# Reshaping an antibody against a citrus leucine-rich repeat protein

Our starting design is an antibody Fv, set against a sequence from the leucine-rich repeat-containing N-terminal plant-type domain-containing protein of Citrus unshiu.

The target: MSSILDIRLTNNRLSGELPKNICNYLPYLKALFLDKNMLHGKIPSALSKCKQLQQLNLQFNNLSGAIPKEIGNLTMLKGIYLEYNKLHSEIPHEIANLRI

The starting design: VH: QVQLQESGPGLVKPSETLSLTCTVSGGSISDDDYLWGWIRQPPGKGLEWIGSIFDPEHIYYNPSLKSRVTISVDTSKNQFSLKMNSMTAADTAVYYCARADLDYGYRISIGPSHAFAYWGQGTLVTVSS VL: QSALTQPPSVSGAPGQRVAISCTGSSANSGYIFIVHWYQQLPRTAPKLLIYGNDKRPSGVPDRFSGSQSGTSASLVITGLQPEDEADYFCQSADSKDNGIVFGTGTKVTVL

Every structure and binding outcome here comes from computer prediction, with no measurement. H: and L: mark the antibody's heavy and light chains, each numbered sequentially; unprefixed residues belong to the target.

CDR-H3 runs alongside the target's strand, pairing backbones with I80 and nearby L82. CDR-H1 and CDR-H2 cover K36, F60 and Y84, while CDR-L3 reaches Y84 and N85. Each trial modifies the incumbent, our best design so far, and substitutions carry forward only when a variant replaces it.

## Trial 1

All told, the H:G105→D/H:I110→V/L:N98→D variant is predicted to bind more weakly. It has no reliable pose, so we can only consult the old contacts. In CDR-H3, H:G105 makes no lasting contact and H:I110 rests against I91; in CDR-L3, L:N98 hydrogen-bonds to the backbone of Y84 and N85. Valine has less reach, and aspartate cannot donate a side-chain hydrogen bond. Either might matter.

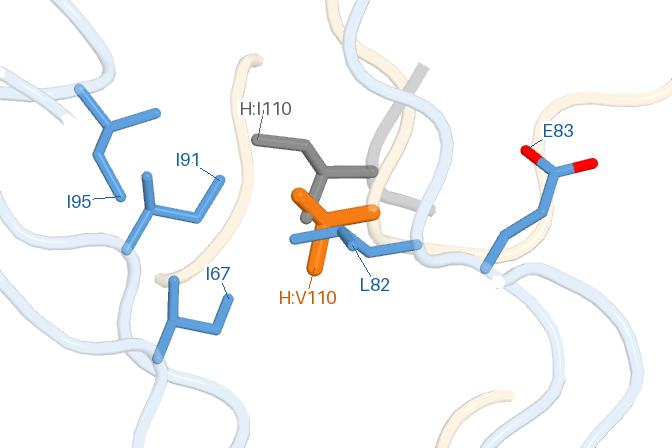
H:I110→V near I67, L82 and I91, with the old side chain gray, the new one orange and target residues blue. Only one of the repeated predictions is pictured each time, with dashes for its possible hydrogen bonds; the description keeps to bonds found in a majority of the models.

## Trial 2

When H:Y60→W/H:H114→I/L:I32→M is introduced, the predicted complex is far weaker, and its geometry is uncertain. Beforehand, H:Y60 in CDR-H2 lies against F60 and Y84, H:H114 in CDR-H3 hydrogen-bonds to Y84, and L:I32 in CDR-L1 grazes I91. Tryptophan may crowd that aromatic patch, and isoleucine cannot supply histidine's hydrogen bond.

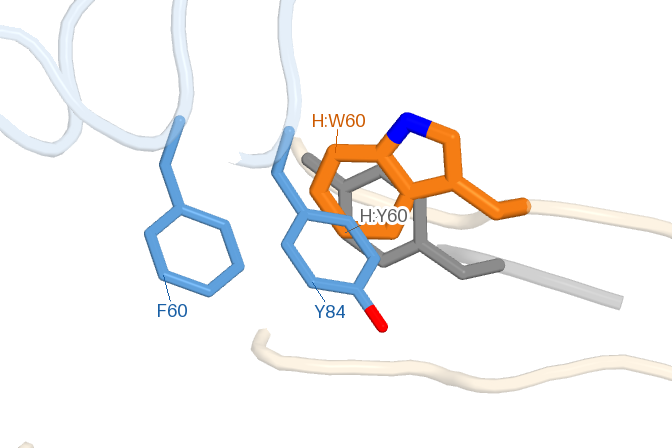
H:Y60→W beside F60 and Y84.

## Trial 3

Probably, H:Y106→Q/H:S109→R leaves the modelled binder holding the target more tightly, and this CDR-H3 pair enters the incumbent. Arginine keeps serine's backbone bonds to I80 and L82 and turns its hydrogen bond with E83 into a salt bridge. Position 106 loses its backbone bond to Y81, while H:I108 gains contact with I80. The charge pairing is a plausible cause, though we never see it alone.

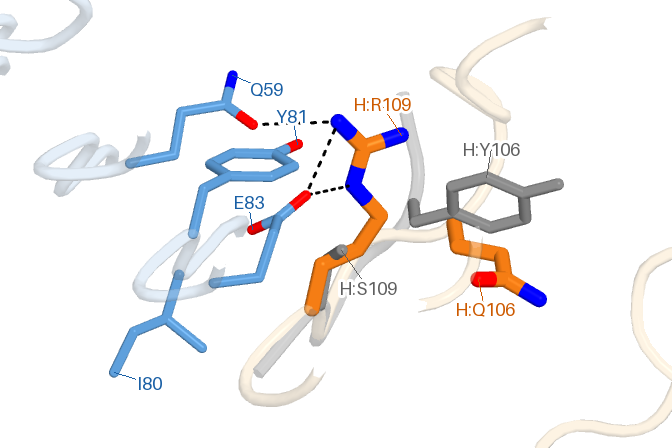
H:Y106→Q/H:S109→R with Q59, I80, Y81 and E83.

## Trial 4

The H:I108→V/H:R109→T/L:S95→Q variant, modelled with the target, is seemingly a weaker binder. Valine still meets I80 and I100, and L:Q95 in CDR-L3 only skims S89, as serine does. Threonine keeps the backbone pairing but reduces the E83 salt bridge to a hydrogen bond. With serine and threonine both faring worse, I infer that position 109 benefits from a long, positive side chain.

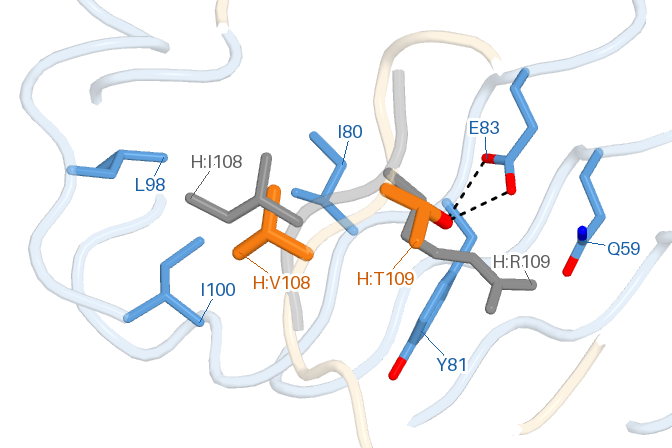
H:I108→V/H:R109→T near I80, Y81, E83 and I100.

## Trial 5

In complex with the target, the H:I110→Q/L:Y31→W/L:I32→D variant is predicted to bind less favorably than the incumbent. Glutamine stays against I91 and adds a hydrogen bond to the S89 backbone. In CDR-L1, however, tryptophan loosens tyrosine's contact with S89, and aspartate loses the light touch on I91. H:R107 also loses its backbone bond to I80. Polar groups may suit the greasy surroundings of I91 poorly.

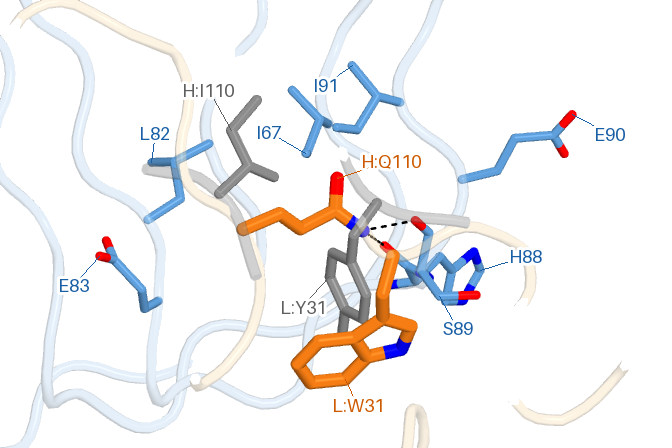
H:I110→Q/L:Y31→W near L82, S89 and I91.

## Trial 6

With H:R107→I/L:Y31→R/L:N98→D applied, predicted binding is greatly reduced, and no dependable pose emerges. In the incumbent, H:R107 of CDR-H3 pairs with I80 and leans on I100, L:Y31 meets S89, and L:N98 bonds to the Y84–N85 backbone. L:N98→D also appears in trial 1, which makes it a suspect without isolating it.

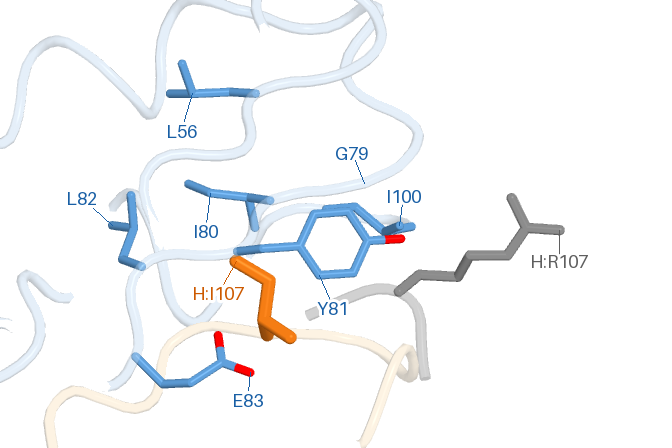
H:R107→I laid onto the earlier design's pose, near I80, Y81 and I100.

## Trial 7

All told, the H:D32→S/H:F54→L/H:H114→S variant is predicted to bind more strongly, and it becomes the incumbent. Position 32 in CDR-H1 keeps its backbone bond to K36, and leucine in CDR-H2 covers K36 and F60 as phenylalanine does. H:S114 retains a hydrogen bond to Y84 but gives up histidine's packing and backbone bond. Elsewhere, H:E57 forms a salt bridge with R13 and H:I110 reaches L82. Perhaps smaller side chains let the loops settle.

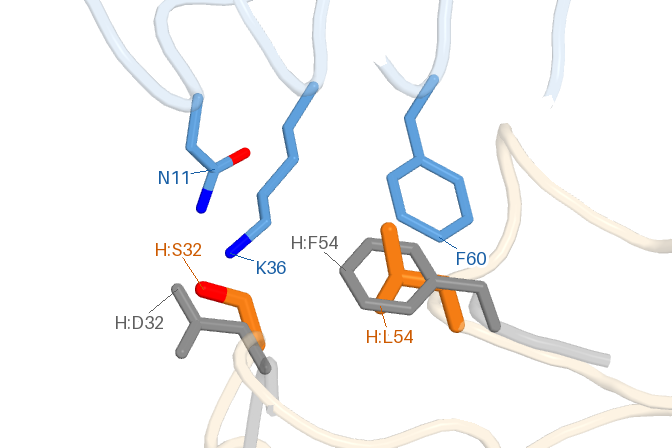
H:D32→S/H:F54→L with N11, K36 and F60.

## Trial 8

When L:S95→Y/L:I100→E is introduced into CDR-L3, the predicted complex is about as tight as before, so the incumbent stays. Tyrosine loses serine's faint contact with S89. Glutamate hydrogen-bonds to Y84, where isoleucine makes no lasting contact. Meanwhile H:I110 leaves L82 and H:S113 loses its bond to E83, so gains and losses may cancel.

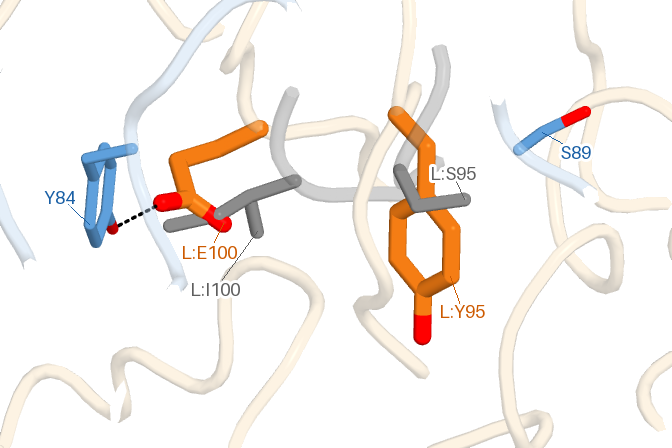
L:S95→Y/L:I100→E with Y84 and S89.

## Trial 9

Probably, H:D31→S/H:R107→P/L:S95→Y leaves modelled binding about as tight, and the incumbent again stands. Position 31 in CDR-H1 stays clear of the target, as does the new tyrosine. Proline preserves arginine's contact with I100 and its backbone bond to I80. Since proline has no backbone NH, that bond presumably uses its carbonyl, and arginine's charge looks dispensable.

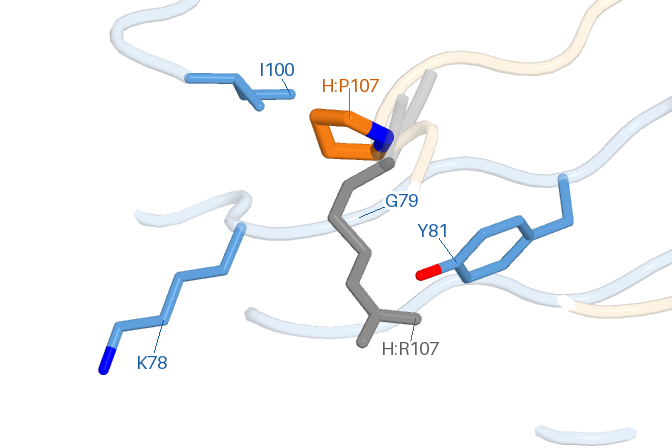
H:R107→P near K78, G79, Y81 and I100.

## Trial 10

The H:D55→E/H:I110→L/H:S113→R variant, modelled with the target, appears to be a weaker binder. Position 55 in CDR-H2 remains peripheral. Leucine keeps L82 and I91 but trades I67 for I80 and loses isoleucine's backbone bond to E83, so shape may matter here. H:R113 in CDR-H3 merely brushes E83, to which serine hydrogen-bonds: a nearby positive charge does not guarantee a salt bridge.

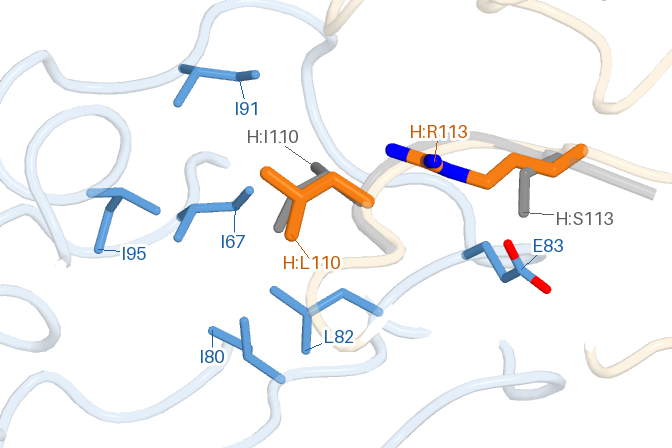
H:I110→L/H:S113→R near I67, L82, E83 and I91.

## Trial 11

In complex with the target, the H:Y60→R/H:S114→F/L:N98→F variant is predicted to bind far less favorably than the incumbent, and it has no trustworthy pose. All the replaced residues touch Y84. Arginine puts charge where tyrosine meets aromatic rings, and the phenylalanines replace small hydrogen-bonding side chains with bulk. Any of these could disrupt the site.

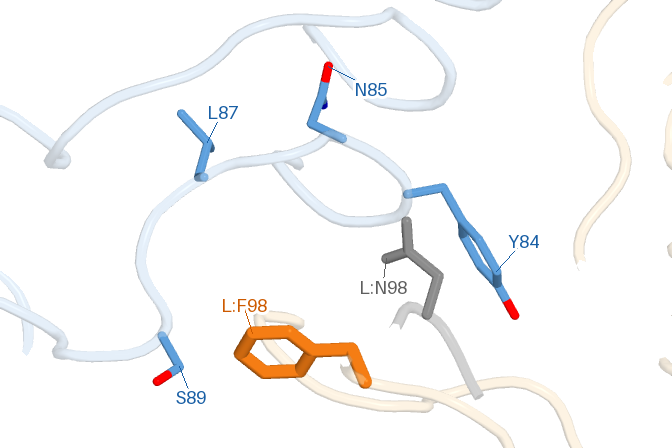
L:N98→F laid onto the earlier design's pose, near Y84, N85, L87 and S89.

## Trial 12

With H:R107→P/L:A93→G/L:G99→A applied, predicted binding is enhanced, and we have a new incumbent. Proline again keeps the contacts with I80 and I100. Neither CDR-L3 position engages the target before or after, and H:E57 and H:S113 lose interactions, so contacts do not explain the gain. Proline's presence in the neutral trial 9 hints at a light-chain contribution, perhaps through loop shape.

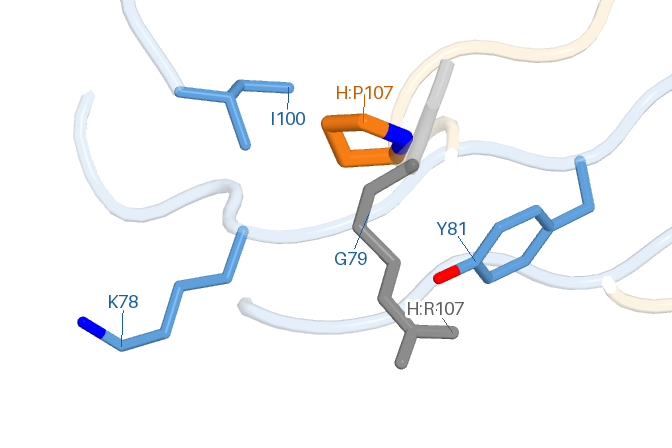
H:R107→P with K78, G79, Y81 and I100.

## Trial 13

All told, the H:P107→M/H:P112→R/L:I100→T variant is predicted to bind much more weakly. Methionine spreads over K78, L98 and I100 but loses the backbone bond to I80. H:R112 in CDR-H3 gives up proline's contact with Y84 and hardly reaches E83, while threonine drops a slight touch on Y84. Replacing both prolines may unsettle the loop's alignment with the strand.

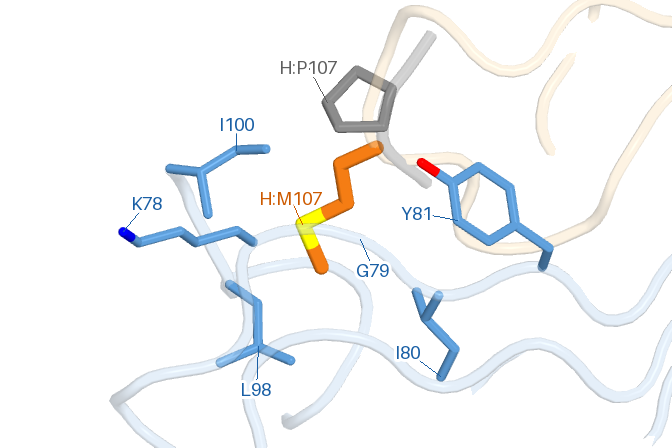
H:P107→M near K78, I80, L98 and I100.

## Trial 14

When H:L54→Q/H:G111→E/L:I32→L is introduced, the predicted complex is much weaker. The contacts offer little explanation: position 54 still meets K36 and F60, position 111 in CDR-H3 still grazes E83, and L:L32 rests on I91 as isoleucine does. Possibly glutamate is repelled by E83 or strains a bend that needs glycine, or glutamine is too polar for F60.

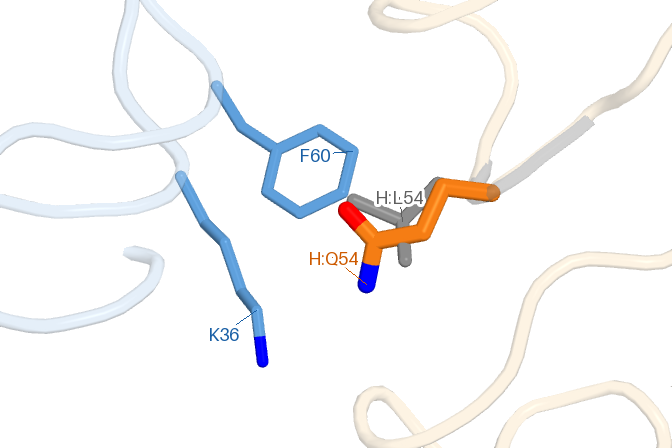
H:L54→Q beside K36 and F60.

## Trial 15

Probably, H:L54→V/L:N28→I leaves the modelled binder holding the target less tightly. Position 28 in CDR-L1 stays out of the interface, and valine still touches K36 and F60. In neighboring CDR-H1, though, H:D33 loses its salt bridge with K36 and H:L35 loses contact with Y84. The shorter valine may support that arrangement less well.

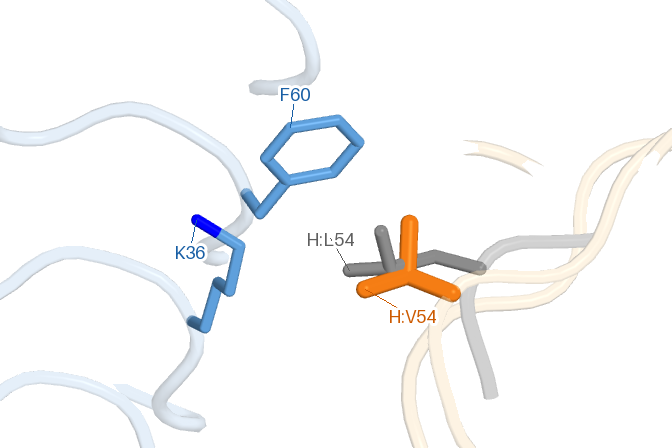
H:L54→V beside K36 and F60.

## What this target wants

The best design is that of trial 12, which carries H:D32→S/H:F54→L/H:Y106→Q/H:R107→P/H:S109→R/H:H114→S/L:A93→G/L:G99→A. It is predicted to bind far better than the start, with a confidently modelled interface.

Its sequence: VH: QVQLQESGPGLVKPSETLSLTCTVSGGSISDSDYLWGWIRQPPGKGLEWIGSILDPEHIYYNPSLKSRVTISVDTSKNQFSLKMNSMTAADTAVYYCARADLDYGQPIRIGPSSAFAYWGQGTLVTVSS VL: QSALTQPPSVSGAPGQRVAISCTGSSANSGYIFIVHWYQQLPRTAPKLLIYGNDKRPSGVPDRFSGSQSGTSASLVITGLQPEDEADYFCQSGDSKDNAIVFGTGTKVTVL

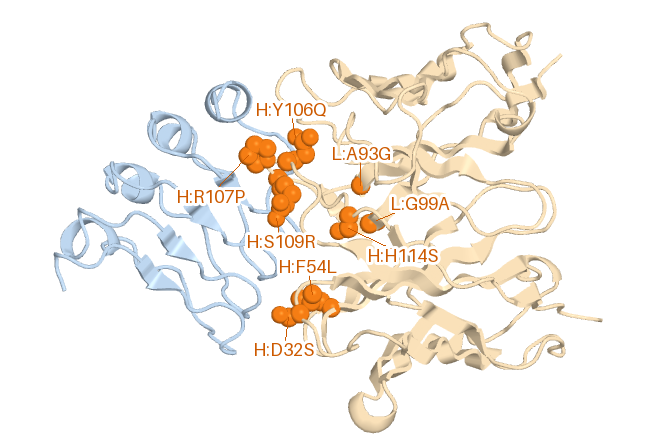
The whole final complex, with the target pale blue, the binder pale orange and side chains that differ from the start as orange spheres.

Because substitutions come in groups, individual preferences remain inferences. The predictions favor a CDR-H3 whose backbone pairs with I80, L82 and E83. Proline at H:107 and isoleucine at H:108 cover I100, arginine at H:109 pairs with E83, and isoleucine at H:110 fits among I67, L82 and I91.

Around F60 and Y84, they favor nonpolar and aromatic cover from H:L35, H:L54, H:Y60, H:L102 and H:P112. Polar partners complete the interface: H:D33 for K36, H:H58 for the N37 and F60 backbone, H:S114 for Y84, and L:N98 for the N85 backbone.

They argue against polar groups near I91, added bulk at H:60 or H:114, charge at H:111 or H:112, replacing L:N98, and trading backbone pairing for extra side-chain contact.